# Fitting a minibinder to a single-stranded DNA-binding protein

How does a small protein grip a surface where exposed aromatic rings sit among arginines and acidic side chains? Rings favor nonpolar cover, while charged groups need water or a suitable partner, and here they are close neighbors on the same strands.

The target is a single-stranded DNA-binding protein from a Chloroflexota bacterium. All structures and outcomes here come from computational predictions assessed at the interface, and none is measured.

Target sequence: MTGLCKVVLVGNLGRDPEKRYTQDGRPVTRFRVAATTRRRERDGEWADHTEWFSVTAFGRQAETVAERATKGMRVYVEGRLELREYEAPNGGKGVSLDVTANEVLLLDARQREGDVGGGDFDTAAPARAAQQPRPAPDDAADLEDLPF

Starting binder, 74 residues: GYIPFVAVMSEDYSKSDEFYQKVKDEAYAILEPIAKKAKSEKEAERLADEKIPEILALQKKYNVLIYYEFEPIQ

Computed backbone of the complex, before any changes:
């Protein structure tokens, strides 16, 4: 009996999303999300570790992301995780963490249609200053080599 | 050369990983020969246009949405 692999992540967009379409006209948006977690290293010390996910959203959520999301925005993504191996330029193997999104929510940087964060939490400010993705050695390869 | 990227979406969230892999494998079988022959992304897309009916048939067969594009081999 096969299982199911889903992920829930909160992270930041690595660049402005680009809207695409399926061949029968359904909206699709691909974007990359950096999720930073704390991990215990072999030496017992805790460190920040940033993981990059390639997210594909379909339909209404694709439209929302394409219209409202920009580089650096904080997002919530829930979806199906698949690993895709590829051959790196140095002859080694790389892994892409591909997520097909069931749910995407723009969290702390909502695009305003005249909505200036008027609550106690002031959603227009960088409240809780979403942690910017820290560059990792493999970030440039993922960003530069992916054709979207 | 090029390799295909394929994403599959089903509104039936009870589908297993095996279901998605089967759909992707069938889509790859259609697209991979094109990607291997193509000398540019533009040529890959043009050759893939001849296979659109087969991709749409997969969408109907499995009741899914299929998105694809071609990525350069690194």
């Amino acid at each position: 009996m096969t299982g199911l692999c889903k992920v829930v992540l909160v992270g930041n967009l690595g660049r402005d999303p680009e809207k695409r379409y399926t061949q029968d006209g359904r909206p699709v948006t691909r974007f990359r999300v950096a999720a930073t977690t704390r991990r215990r290293e072999r030496d017992g010390e805790w460190a920040d570790h940033t993981e990059w996910f390639s997210v594909t959203a379909f339909g209404r959520q694709a439209e929302t992301v394409a219209e409202r999301a920009t580089k650096g925005m904080r997002v919530y993504v829930e979806g199906r995780l698949e690993l895709r191996e590829y051959e790196a330029p140095n002859g080694g193997k790389g892994v892409s963490l591909d997520v097909t999104a069931n749910e995407v929510l723009l969290l702390d940087a909502r695009q305003r249609e005249g909505d200036v964060g008027g609550g106690d939490f002031d959603t227009a400010a960088p409240a809780r200053a979403a942690q910017q993705p820290r560059p990792a050695p493999d970030d440039a390869a993922d960003l530069e080599d992916l054709p979207f | 050369g090029y390799i295909p990227f394929v994403a599959v979406m089903s509104e039936d969230y009870s589908k297993s990983d095996e279901f998605y892999q089967k759909v992707k494998d069938e889509a790859y079988a259609i697209l991979e020969p094109i990607a291997k022959k193509a000398k540019s992304e533009k040529e890959a897309e043009r050759l893939a246009d001849e296979k659109i009916p087969e991709i749409l048939a997969l969408q109907k067969k499995y009741n899914v949405l299929i998105y694809y594009e071609f990525e350069p081999i690194q």

The binder's two strands meet a patch around target F58, flanked by R26, R30 and R84. Its first helix reaches the target's N-terminus, and its second meets the loop carrying target Q23 and D24. Each trial is compared with the parent sequence, the best design up to that point.

## Trial 1: Q74→S

Q74→S, at the binder's C-terminus, leaves the ranking essentially unchanged. Glutamine only brushes target A88, P89 and D145, while serine settles against P89. This peripheral contact brings no clear benefit, so Q74 stays.

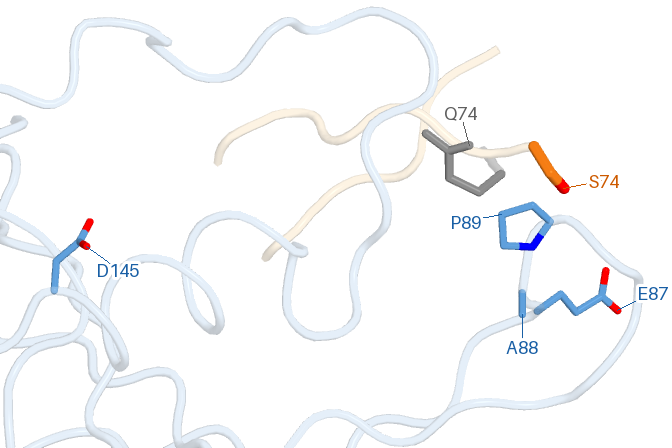
Q74→S near target E87, A88, P89 and D145, with the old side chain gray, the new one orange and target residues blue. Only one of the repeated predictions is pictured each time, with dashes for its possible hydrogen bonds; only those that persist from model to model count as bonds in the text.

## Trial 2: P72→K

With P72→K in the binder's tail, the design ranks about the same. Proline rests against target P147, whereas the flexible lysine finds no lasting partner. The contact seems dispensable, but the parent sequence stands.

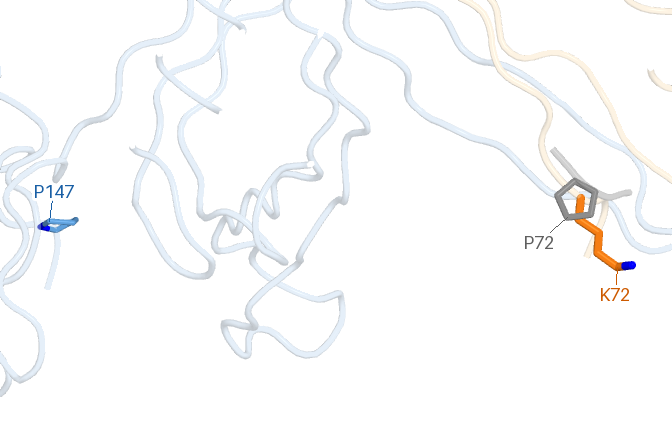
P72→K beside target P147.

## Trial 3: F5→T, E18→Q, L56→N

Together, F5→T, E18→Q and L56→N rank worse. On the binder's first strand, F5 lies against target R30 and R84, a natural pairing of an aromatic face with positive charges. Threonine hardly reaches R84, and binder E71 loses its salt bridge to R30.

In the first helix, Q18 gives up the contact with target T2. In the second, N56 trades contact with target D24 for a hydrogen bond to Q23, which binder Q59 also gains. Losing the ring is a plausible cost, though these mutations cannot be separated.

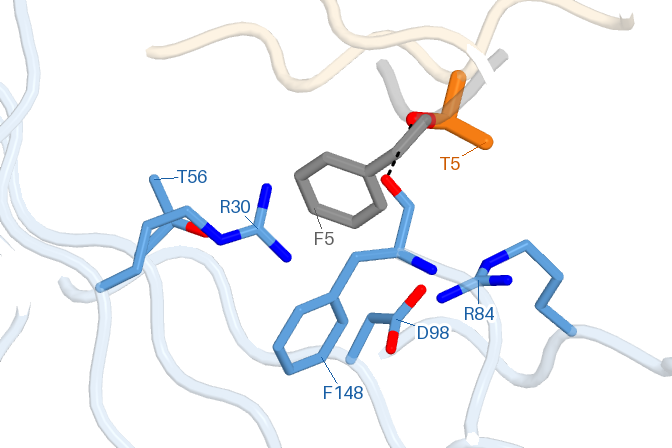
F5→T among target R30, T56, R84, D98 and F148.

## Trial 4: Y13→W, Y20→K, L65→N

The combination Y13→W, Y20→K and L65→N ranks far worse, and the binder cannot be placed reliably. In the parent sequence, loop residue Y13 touches target N102, helical Y20 lies against R80, and L65 on the second strand covers R26 and F58. Lysine near an arginine could be repelled, and asparagine is poor cover for a ring, but neither explanation is tested alone.

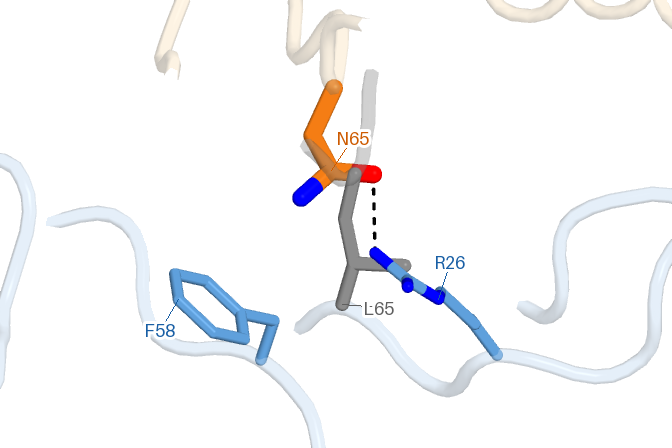
L65→N next to target R26 and F58.

## Trial 5: I66→H

I66→H, on the binder's second strand, ranks worse. Isoleucine only grazes target T22, and histidine grazes T22 and F58. Binder L56, however, loses contact with target D24. Isoleucine suits strands well, so replacing it may disturb how this strand supports the second helix.

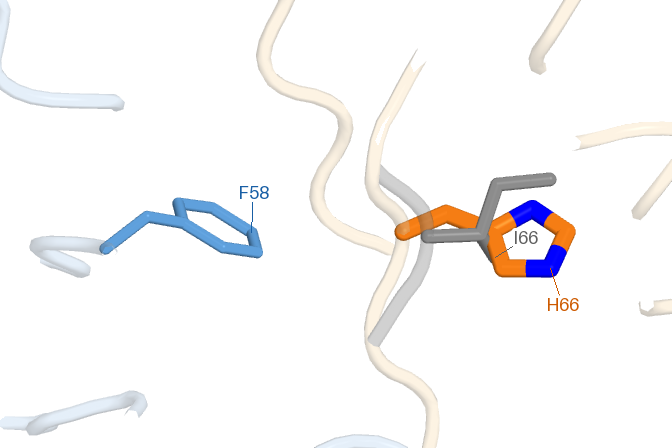
I66→H near target F58.

## Trial 6: F70→W

F70→W makes no real difference to the ranking. Neither ring keeps contact with the target from this second-strand position, so the extra surface apparently has nothing to cover. F70 remains.

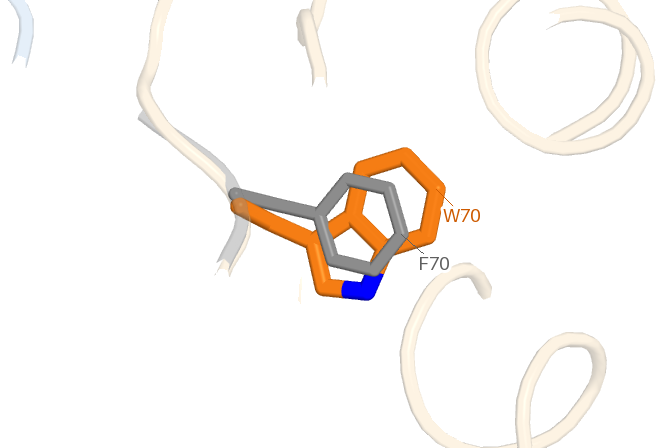
F70→W, with no target residue close enough to draw.

## Trial 7: M9→Y

M9→Y ranks better and enters the parent sequence. Both side chains reach from the binder's first strand to target F58 and T100. The partners are the same, so the gain probably lies in fit: a flat, rigid ring may cover this patch better than flexible methionine. The improvement comes despite binder E71 losing its salt bridge to target R30.

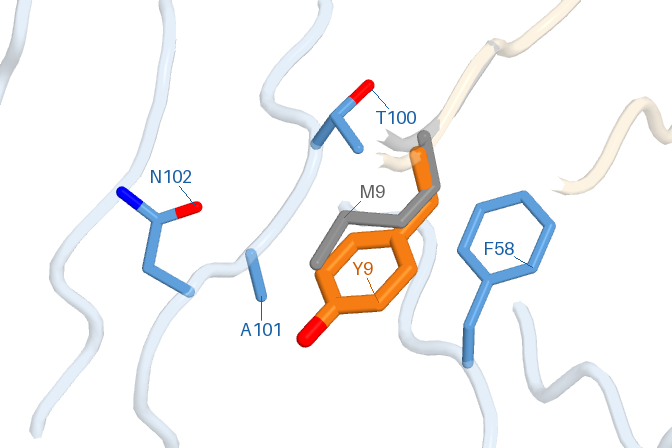
M9→Y with target F58, T100, A101 and N102.

## Trial 8: I3→M, Y13→E, D17→N

The design with I3→M, Y13→E and D17→N ranks better, and all three are carried forward. Position 3, on the first strand, has no persistent target contact either way. In the loop, E13 retains tyrosine's contact with target N102 and adds a hydrogen bond to it, plus a salt bridge to K6, although it also approaches the negatively charged E78.

In the first helix, N17 keeps the backbone hydrogen bond to target G3 but sheds aspartate's contacts with L4 and the C5 backbone. The new polar pairing at position 13 could explain the gain, but it is not isolated.

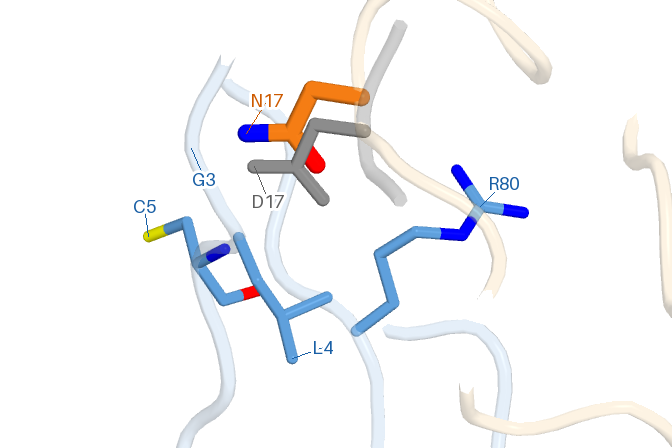
D17→N beside target G3, L4, C5 and R80.

## Trial 9: Q74→N

Q74→N ranks level with the parent sequence and is not kept. The terminal glutamine skims target E87, A88 and P89, and the shorter asparagine skims only P89. Binder N17 gains some contact with target G3, to no evident effect. Again, the terminus tolerates a smaller polar residue.

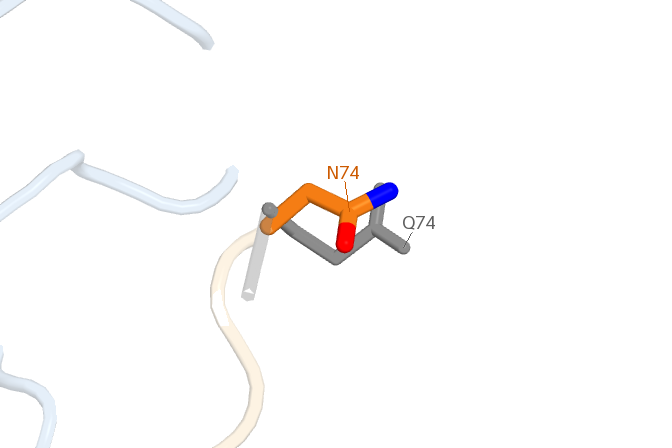
Q74→N, with no target residue within drawing range.

## Trial 10: E13→L, L56→F

Pairing E13→L with L56→F ranks worse. Leucine cannot reproduce the loop's salt bridge to target K6 or its hydrogen bond to N102, and binder N17 loses its backbone bond to G3. On the second helix, F56 touches target Q23 as well as D24, and binder E71 recovers its bridge to R30. The polar losses may outweigh these additions.

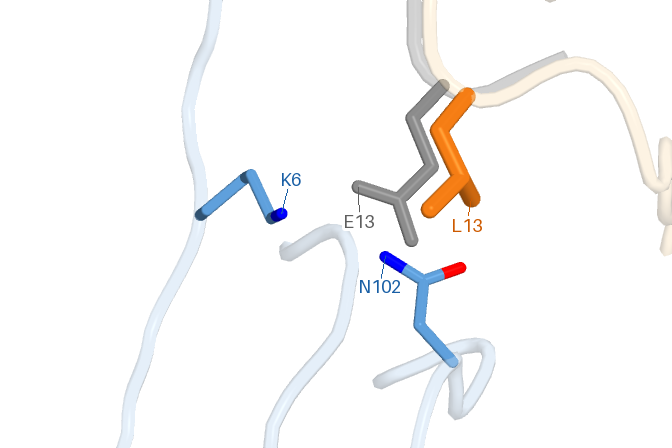
E13→L near target K6 and N102.

## Trial 11: K15→I, E71→D

K15→I and E71→D together rank worse. In the loop, lysine's faint contact with target L4 disappears. On the second strand, D71 pairs with both target R30 and R84, where glutamate pairs only with R84, and binder E69 gains contact with R30.

Across the interface, however, binder E13 and N17 lose their hydrogen bonds to target N102 and G3. An added salt bridge does not guarantee a better design when other contacts shift.

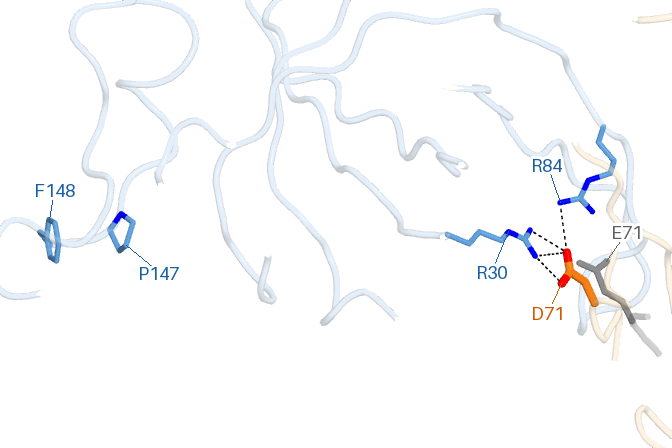
E71→D among target R30, R84, P147 and F148.

## Trial 12: F5→W, Y9→R, Y68→L

F5→W, Y9→R and Y68→L produce a design that ranks far worse, with no dependable binding arrangement predicted. All three replace strand aromatics: F5 against target R30 and R84, Y9 against F58 and T100, and Y68 against Q23. Tryptophan may be too bulky, or arginine unwelcome on a largely nonpolar patch, but the cause remains unresolved.

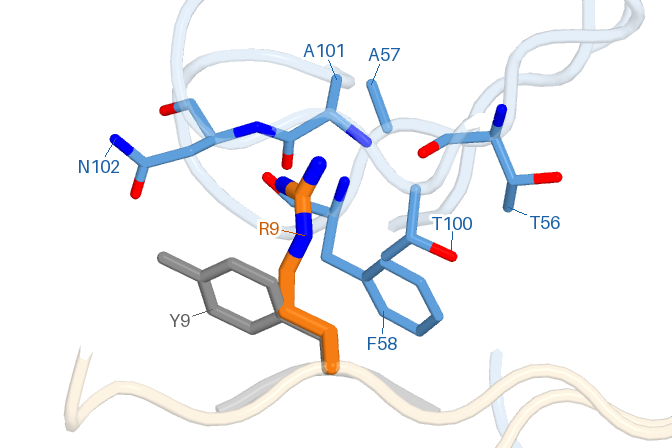
Y9→R, with the variant overlaid on the earlier design's pose, near target T56, A57, F58, T100, A101 and N102.

## Trial 13: D49→N

The ranking holds steady with D49→N, and aspartate stays. Neither residue engages the target consistently from the second helix, which may be why removing the charge matters little. Binder E13 loses some contact with target N102 without apparent cost.

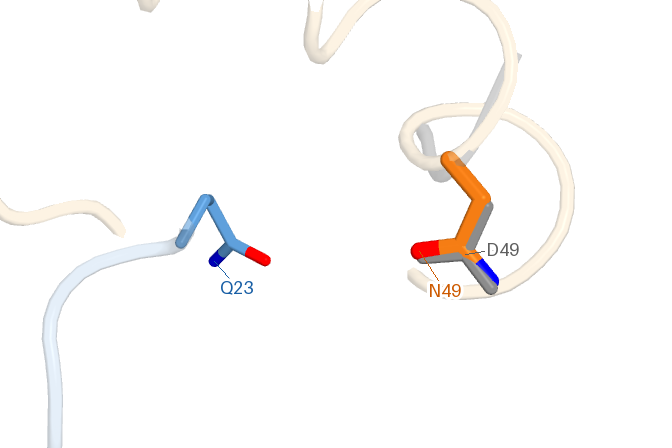
D49→N near target Q23.

## Trial 14: F5→N, S16→D, Y68→H

Combining F5→N, S16→D and Y68→H ranks worse. On the first strand, asparagine scarcely reaches target R30 and R84. Loop residue D16 keeps serine's hydrogen bond to target T2 and sits closer against it, while H68 on the second strand adds a hydrogen bond to Q23. Binder N17 gains contacts with target G3, and E13 loses some with N102. As in trial 3, new hydrogen bonds seem unable to offset losing the F5 ring, though it is not tested alone.

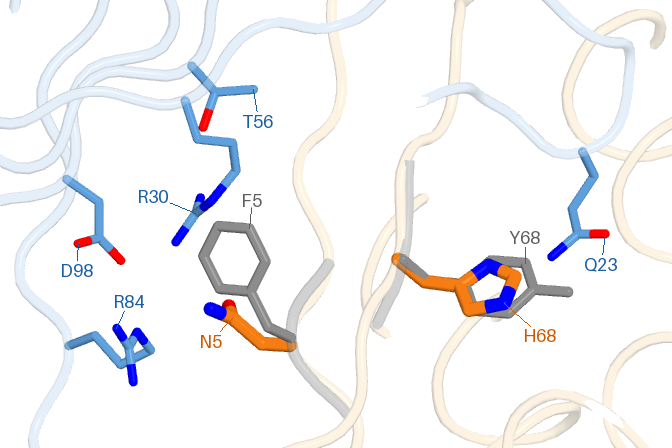
F5→N and Y68→H with target Q23, R30, T56, R84 and D98.

## Trial 15: A7→L

A7→L ranks worse. Alanine on the first strand fits against both target T56 and F58. Leucine keeps only T56, and binder E13 loses its hydrogen bond to target N102. A larger side chain making less contact suggests a tight space, where bulk nudges the binder out of position.

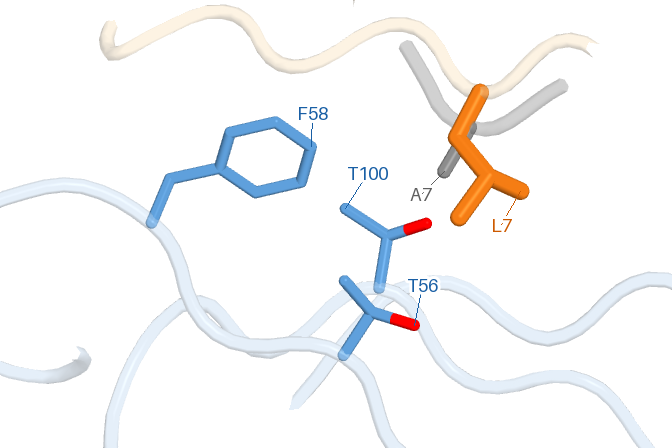
A7→L against target T56, F58 and T100.

## Trial 16: F5→R

On its own, F5→R ranks far worse. Arginine still lies against target R84 and forms a salt bridge to D98, but it brings positive charge close to both R30 and R84. Replacing a favorable aromatic partner with a repelling one probably costs much more than the bridge returns.

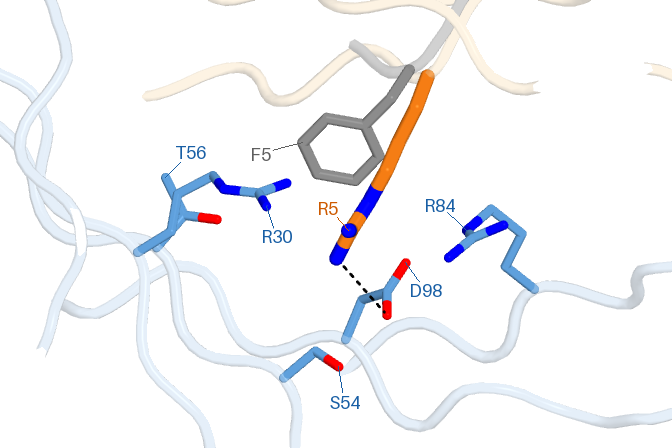
F5→R among target R30, S54, T56, R84 and D98.

## Trial 17: L65→A, I73→P

L65→A with I73→P ranks better, and both join the parent sequence. On the second strand, alanine still touches target R26 and F58. Position 73, in the tail, has no regular target contact before or after. Binder L56 gains contact with target Q23, while E13 loses its hydrogen bond and close contact with N102.

A smaller nonpolar side chain may let the strand settle closer, or proline may steady the tail. The contacts do not decide between them.

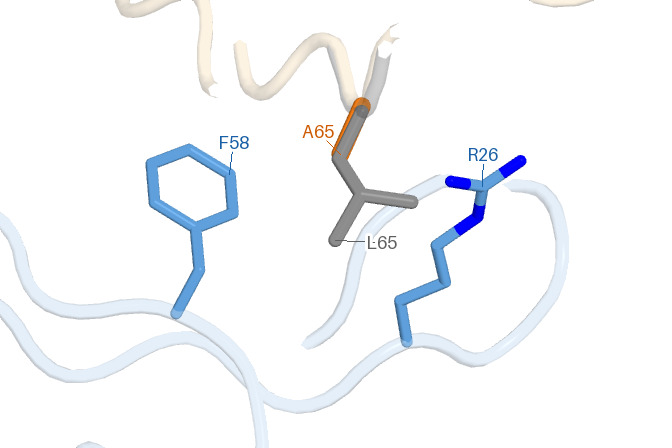
L65→A beside target R26 and F58.

## Trial 18: A7→K, E13→R

A7→K plus E13→R ranks worse. Lysine keeps the first strand's contacts with target T56 and F58 and forms salt bridges to E82 and D98, but approaches the positive R84. In the loop, where E13 now only grazes target N102, arginine rests against it and pairs with E78 and E103. Binder L56 loses contact with target Q23. Crowding at position 7 would fit both this result and the leucine trial, although R13 could also contribute.

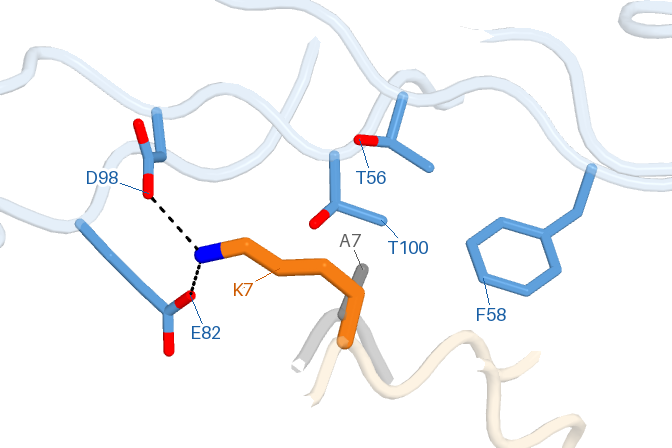
A7→K among target T56, F58, E82, D98 and T100.

## What this target wants from a binder

The best design comes from trial 17 and carries I3→M, M9→Y, Y13→E, D17→N, L65→A and I73→P. It ranks far better than the start, with a confidently predicted interface.

Final binder: GYMPFVAVYSEDESKSNEFYQKVKDEAYAILEPIAKKAKSEKEAERLADEKIPEILALQKKYNVAIYYEFEPPQ

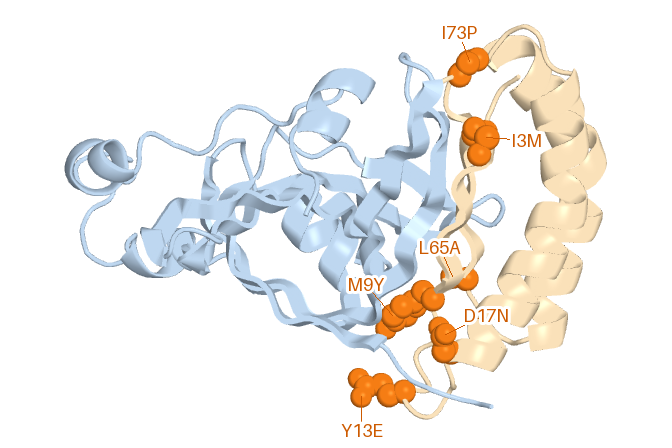
The final complex, with the target pale blue, the binder pale orange and side chains that differ from the start as orange spheres.

The predictions favor a mix of rings and small nonpolar side chains around target F58. Binder Y9 and A7 have direct support from single mutations, A65 succeeds as part of a pair, and Y67, never varied, covers target R20, Y21, V28 and F58. Target R30 and R84 favor phenylalanine at binder position 5, with acidic E69 and E71 supplying salt bridges nearby.

Around this center, binder N17 bonds to the target G3 backbone, Y20 lies against R80, and K24 pairs with E82. Binder I52, L56, Q59 and Y68 hold the target's Q23–D24 loop. E13 arrives with an improvement, but its contacts fade, leaving its role uncertain.

The predictions argue against positive charge at binder position 5, bulk at 7 and histidine at 66. The substitutions tried at 49, 70, 72 and 74 change little. Extra salt bridges and hydrogen bonds appear worthwhile only when the central fit survives.